# Reading a nanobody interface with Clostridium P-II

The target is the nitrogen regulatory protein P-II from Clostridium: MELLVTILEENENIEDIMLEFTKLGIKGSTIIDSQGMANILSECEEFNLFSSLKLLMNDGRAQKKTILTVLKSDMVDSAIKAIKSVVKDLDAPGGGIIFTVPVGRVEGIPL

The starting binder is this nanobody (VHH): QVQLVESGGGLVQAGGSLRLSCAASGFTVSTATNAWYRQAPGKQRELVAAIRTSGSLGYADFVKGRFTISRGNAKNTVYLQMNSLSVEDTAVYYCATIIKAPGGLYLHYWGQGTQVTVSS

Modelled complex:
């Protein structure tokens, strides 16, 4: 079993990814809102350094979505392919990241 | 308990029509993403039609305006109206739903499927 972690821009169409996951027989995912460290620091007005960071980050970056999916190792390649079919610019700067983490024990939802 | 029960499949002649129904229980269809998938013998499962939570619709390219997905909110049912059927539409049709649960959890459910057979 692996945890598939997918980090995308807020404006990506999550429902279309969920429809692709349904096609693959994936039973569930968790989606959380997230922010990058540099974006959080740029909102802090107490430091002059952070004012300089705000200029560097003033390119319209939004909050990110993080999708967490527990799946069998043999489903990982299919799931990544499905995400890439929805998110056309994943490899572009700021497009997102996908990685996996090994999972030792899973309790709860049947997989 | 979430359940999806398909009905309305059967044998139909080419050029004919069928209306598939997916009766839902344990959730409200208007709050979920609803979809129909199909799987023909020897082929991979494929998306046919979807209604997103926004109400926006999606159709596979092979539908070509012949099928219409809809909700009957009073009956908590998802429909697939299938017109101008051809032999290539022969498959098991599955209703599916994606439900947003508390804590950001998205859960995927399937029905057991209904057979559609189109004779020439």
């Amino acid at each position: 079993m692996e945890l598939l972690v997918t980090i995308l821009e807020e404006n990506e169409n999550i429902e279309d990814i969920m429809l692709e996951f349904t096609k693959l027989g994936i039973k569930g995912s968790t989606i959380i809102d997230s922010q990058g460290m540099a974006n959080i620091l740029s909102e802090c007005e107490e430091f002059n350094l952070f004012s300089s960071l705000k200029l560097l980050m003033n390119d319209g970056r939004a909050q990110k979505k993080t999708i967490l999916t527990v799946l069998k190792s043999d489903m990982v390649d299919s799931a990544i392919k499905a995400i890439k079919s929805v998110v056309k610019d994943l490899d572009a700067p700021g497009g997102g990241i996908i990685f996996t983490v090994p999972v030792g024990r899973v309790e709860g939802i049947p997989l | 308990q979430v359940q999806l029960v398909e009905s309305g499949g059967g044998l139909v002649q080419a050029g004919g029509s069928l209306r598939l129904s997916c009766a839902a229980s344990g959730f409200t269809v208007s709050t979920a993403t609803n979809a129909w998938y199909r799987q023909a013998p020897g082929k991979q499962r494929e998306l046919v039609a979807a209604i997103r939570t926004s109400g926006s619709l999606g159709y596979a390219d092979f539908v070509k305006g012949r099928f219409t997905i809809s909700r009957g909110n009073a009956k908590n049912t998802v429909y697939l109206q299938m017109n101008s059927l051809s032999v290539e539409d022969t498959a098991v049709y599955y209703c599916a739903t994606i439900i947003k649960a508390p804590g950001g959890l998205y859960l995927h459910y399937w029905g057991q499927g209904t057979q559609v057979t189109v004779s020439s």

The site on the target runs from a helix (E15, D16, M18, L19, T22, K23) through a loop (I26, K27) into a strand (G28 to I31). The nanobody meets the helix with residues from its CDRs and framework, and lays CDR3 along the loop and strand. Numbering is sequential along each chain and follows no antibody scheme.

Every binding verdict here, like every structure, comes from prediction rather than measurement. Each design is made from and compared with the best one so far, which I call the template.

## CDR3 and CDR2 against the helix and strand

When Y106R is introduced, the complex with the target is predicted to be far weaker. In the template, this CDR3 tyrosine rests against the target's M18 and I31, while its backbone hydrogen-bonds to that of S29. The arginine variant cannot be placed on the target with confidence. A flat aromatic ring probably suits those two greasy side chains much better than a flexible, charged group does.

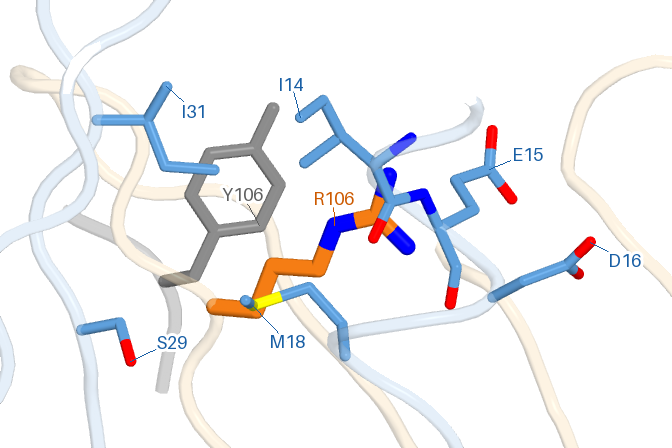
Y106R laid onto the template's pose, with the old side chain in gray, the new one in orange, and target residues including M18, S29 and I31 in blue. Each close-up shows one of several predicted models, with close polar atoms joined by dashes; the description keeps to bonds found in a majority of the models.

R52N is a large predicted loss for binding. R52, in CDR2, lies against the target's E15 and forms a salt bridge with D16, and with asparagine there is no reliable model of the complex. Asparagine is both shorter and uncharged, so it may be unable to reach and engage this acidic patch.

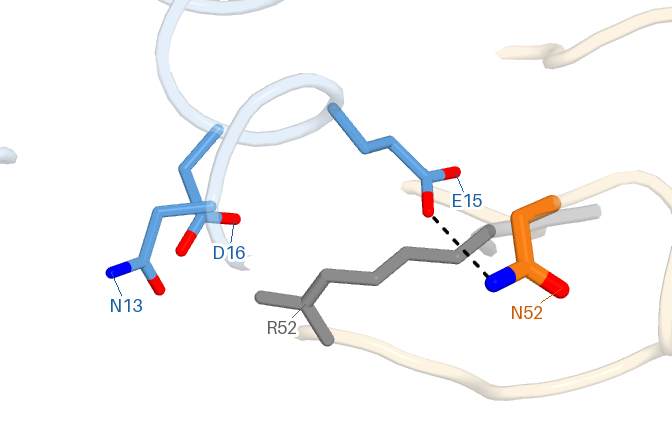
R52N beside the target's N13, E15 and D16.

The A96K variant is predicted to bind the target far less avidly than the template. A96 sits at the base of CDR3 and only grazes the target's T22. No convincing binding mode emerges with lysine. A residue that makes little contact may still have little room around it, and my reading is that a long, charged side chain does not fit here.

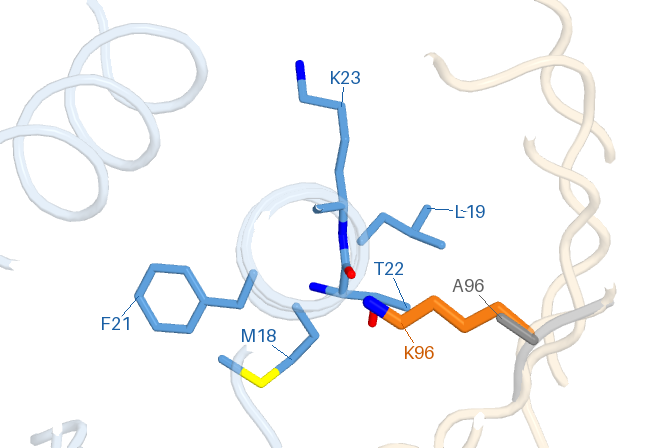
A96K laid onto the template's pose, near the target's M18, L19 and T22.

There is reason to expect that I98Q makes binding to the target much weaker. I98, in CDR3, nestles against M18 and L19 on the target helix, whereas the glutamine variant has no dependable docked structure. Burying an amide against these nonpolar residues would likely cost it hydrogen bonds to water and offer none in return.

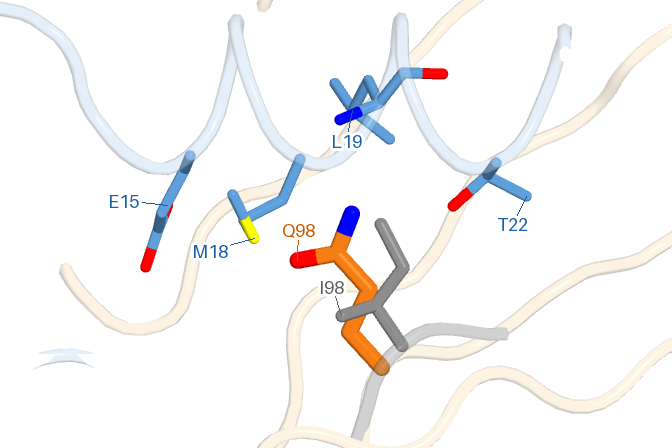
I98Q with the target's E15, M18, L19 and T22.

With L105D in CDR3, the modelled complex is weaker. The leucine only brushes the target's S29 and T30, yet the placement of the aspartate variant is uncertain. Such light contacts do not explain the loss, though a negative charge beside the strand may be unwelcome.

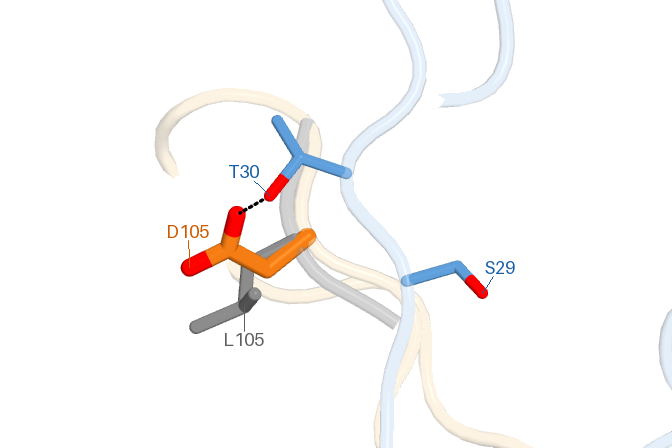
L105D next to the target's S29 and T30.

## CDR1 facing the target's L19

A35V is computed to be a loss for binding. A35, in CDR1, makes glancing contact with the target's L19, and the valine variant yields no trustworthy pose. Valine adds two methyl groups close to the backbone, so crowding, at the interface or within the nanobody, is a plausible cause. The starting sequence is still the template.

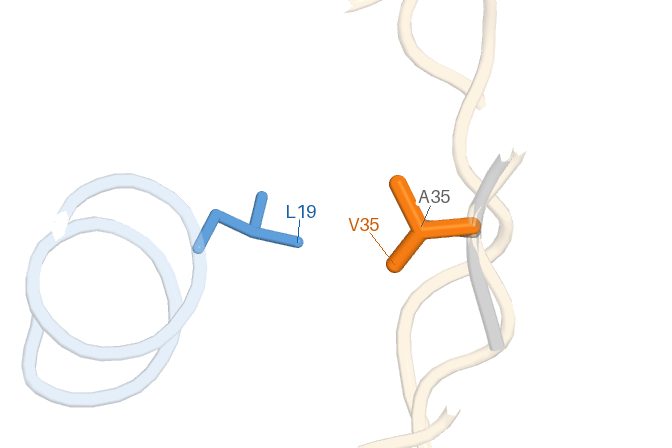
A35V and the target's L19.

The T33V variant is expected to bind more avidly than the template. T33, also in CDR1, hydrogen-bonds to the target's E15 and leans on L19. Valine has nearly the same shape, with a methyl in place of the hydroxyl, so it gives up the hydrogen bond and packs against both residues. Nonpolar contact seems to be worth more here than a polar bond that has to compete with water. T33V is carried forward.

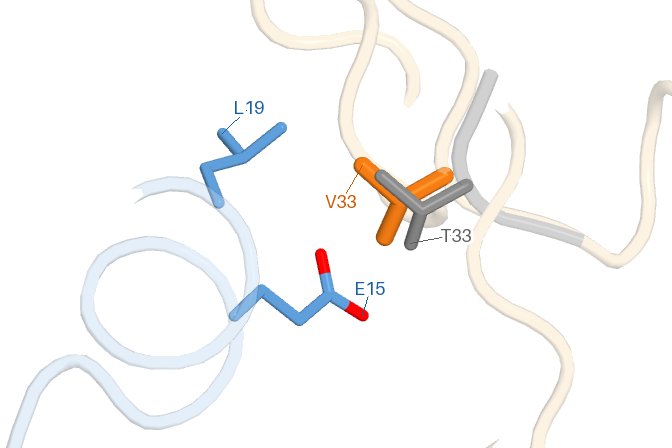
T33V with the target's E15 and L19.

## The target loop and the helix before it

There is reason to expect that G58K/H108F makes binding stronger. In CDR2, G58 has no lasting contact with the target, while the new lysine just reaches D16 and L19, bringing a positive charge toward the acidic patch.

In CDR3, H108 lies against the target's M18, F21, T22 and K27 and hydrogen-bonds to T22. Phenylalanine loses that bond, keeps the packing and extends it to I26 and G28, with the backbone hydrogen bond to K27 intact. Because the mutations arrive together, neither can be given the credit alone. Both join the template.

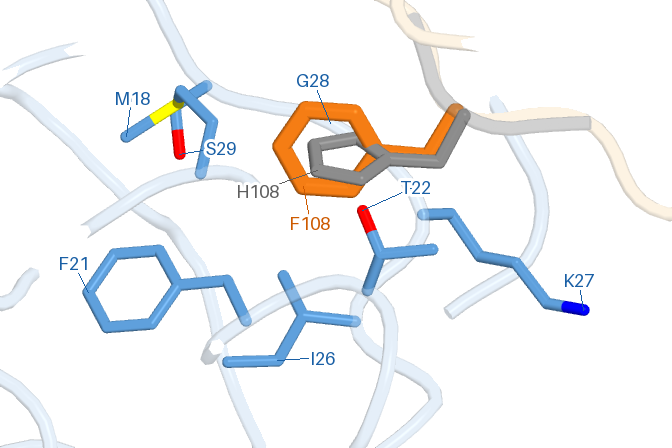
H108F among the target's M18, F21, T22, I26, K27 and G28.

When I98V is introduced, the predicted complex is weaker. Valine is one carbon smaller than isoleucine, and it keeps the contact with the target's M18 but loses L19. This suggests that being hydrophobic is not enough at position 98, and that the side chain also has to fit across both residues.

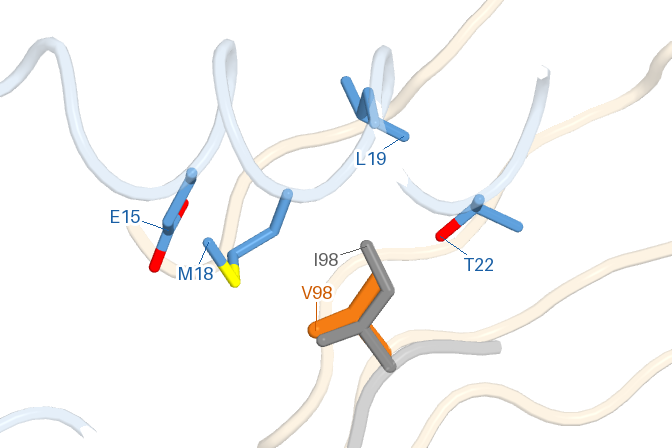
I98V facing the target's M18 and L19.

R52Y is roughly binding-neutral in the prediction. In the current template, R52 forms a salt bridge with the target's D16. Tyrosine replaces that with a hydrogen bond to D16 and lays its ring against E15 and D16. Set beside R52N, this hints that reach matters more than charge, although the binder now also has K58 nearby, which may soften the loss of the arginine. The template keeps R52.

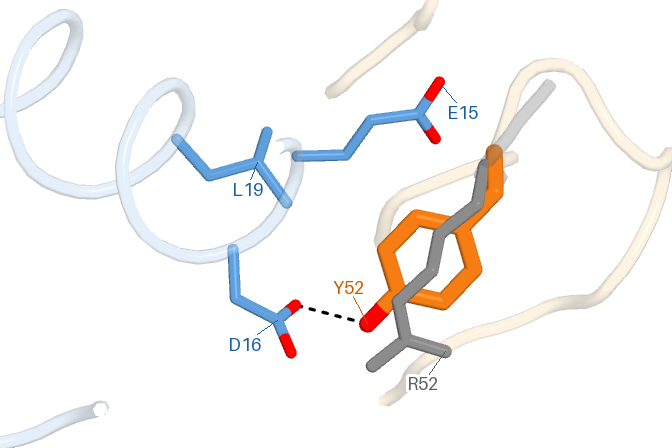
R52Y beside the target's E15, D16 and L19.

The F108A variant is modelled as binding more avidly than the template. Removing the ring gives up contacts with the target's M18, F21, I26 and G28, leaving alanine against T22 and K27 with the backbone bond to K27 preserved.

The contacts alone do not explain this gain. Perhaps a small side chain lets CDR3 settle against the target with less strain. The result is also a reason not to assume that the ring drives the gain from G58K/H108F. A108 goes into the template.

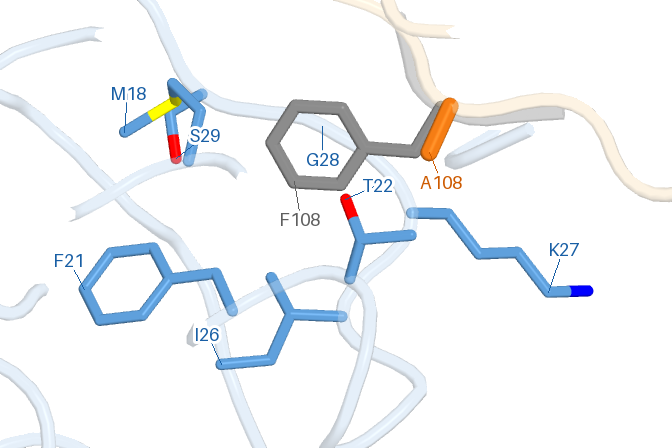
F108A with the target's M18, F21, T22 and K27.

## CDR3 along the strand, loop and helix

Y106D can be expected to make binding much weaker. Y106 still covers the target's M18 and I31 and pairs its backbone with S29, and the aspartate variant gives no credible bound arrangement. With both a positive and a negative replacement faring badly, the likely common cause is the exchange of a broad, largely nonpolar surface for a charge.

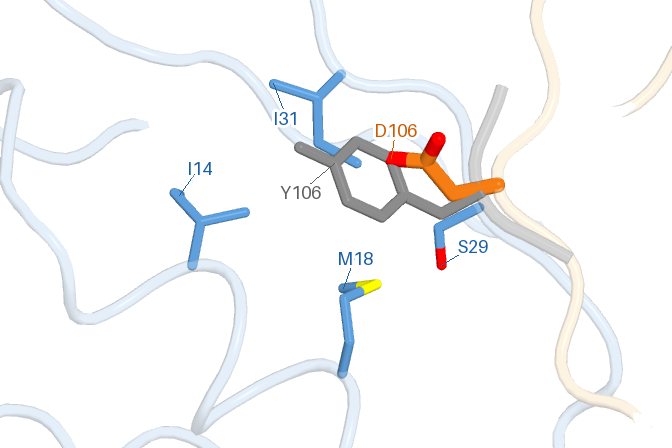
Y106D laid onto the template's pose, near the target's I14, M18, S29 and I31.

When A108Q is introduced, the computed complex is far weaker. Glutamine keeps alanine's contacts, adds packing against the target's I26, and forms hydrogen bonds to T22 and the backbone of I26. That looks like a richer interface, so the contacts do not account for the result. One possibility is that the new bonds fail to repay the cost of stripping water from a flexible amide and fixing it in a tight space. The template keeps A108.

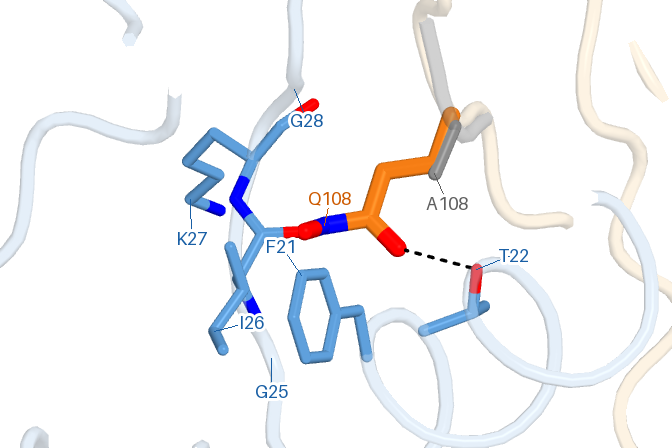
A108Q among the target's F21, T22, I26 and K27.

L105N is predicted to be about neutral for binding. Where leucine skims the target's S29 and T30, asparagine makes a hydrogen bond to T30, with no evident net benefit. Asparagine is close to aspartate in size, so its tolerance points to charge as the trouble with L105D, though the two are made on different templates. L105 stays.

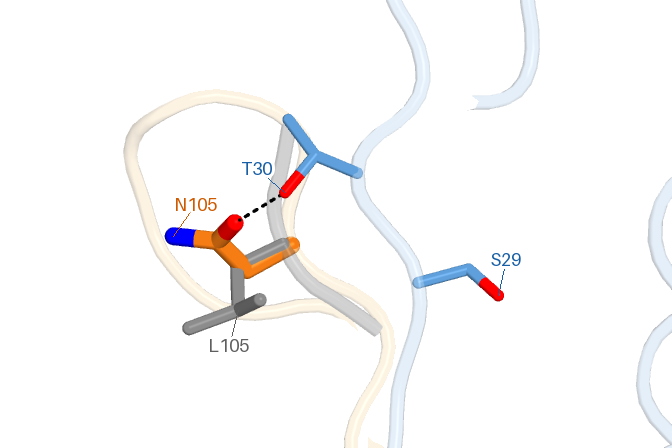
L105N next to the target's S29 and T30.

The G103A variant is expected to bind about as well as the template. Glycine and alanine at this CDR3 position both make only marginal contact with the target's T30. The added methyl apparently finds nothing to grip or to clash with, and it is not carried forward.

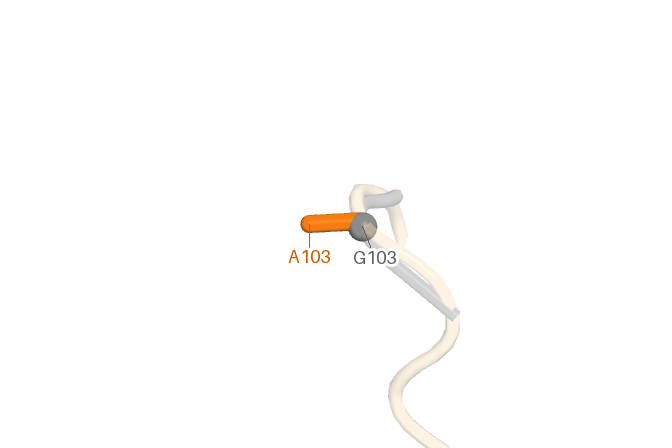
G103A, with no target residue close enough to be drawn.

There is reason to expect that I98F makes binding weaker. Phenylalanine retains isoleucine's contacts with the target's M18 and L19 and also reaches E15, so no lost contact explains the drop. The rigid ring may be too bulky for the surrounding surfaces to close up well. With glutamine, valine and phenylalanine all falling short, this position appears to select for both shape and hydrophobicity.

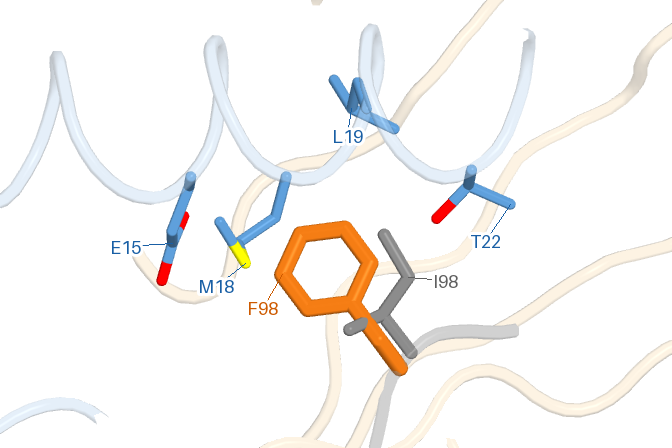
I98F with the target's E15, M18, L19 and T22.

## The interface as a whole

The best design carries T33V/G58K/H108A and is predicted to bind far better than the start, with moderate confidence in the modelled interface. In this complex, the binder's K58 and R52 both form salt bridges with the target's D16.

Its sequence is: QVQLVESGGGLVQAGGSLRLSCAASGFTVSTAVNAWYRQAPGKQRELVAAIRTSGSLKYADFVKGRFTISRGNAKNTVYLQMNSLSVEDTAVYYCATIIKAPGGLYLAYWGQGTQVTVSS

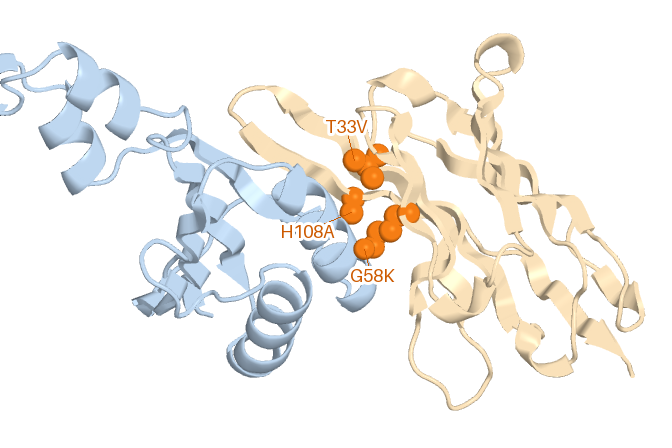
The whole final complex, with the target in pale blue, the binder in pale orange, and the side chains that differ from the start as orange spheres.

The predictions favor a binder that covers the target's M18, L19 and I31 with well-fitted hydrophobic side chains: valine at 33, isoleucine at 98 and tyrosine at 106. At the target's acidic E15 and D16, they favor a long side chain at 52 that can donate a hydrogen bond, either arginine or tyrosine. Lysine at 58 suits the same patch, though its own effect is never isolated.

The binder's G104, Y106 and A108 hold CDR3 along the target through backbone hydrogen bonds to I31, S29 and K27. Its Y37, A50, T53 and W110 also contact the helix, but no design varies them. Position 103 accepts alanine, and 105 accepts a neutral amide.

The predictions disfavor charge at 106, aspartate at 105, a short amide at 52, and a polar, smaller or bulkier residue at 98. At 35, 96 and 108 they favor alanine over each larger residue compared with it, even where, as at 108, the larger residue touches more of the target.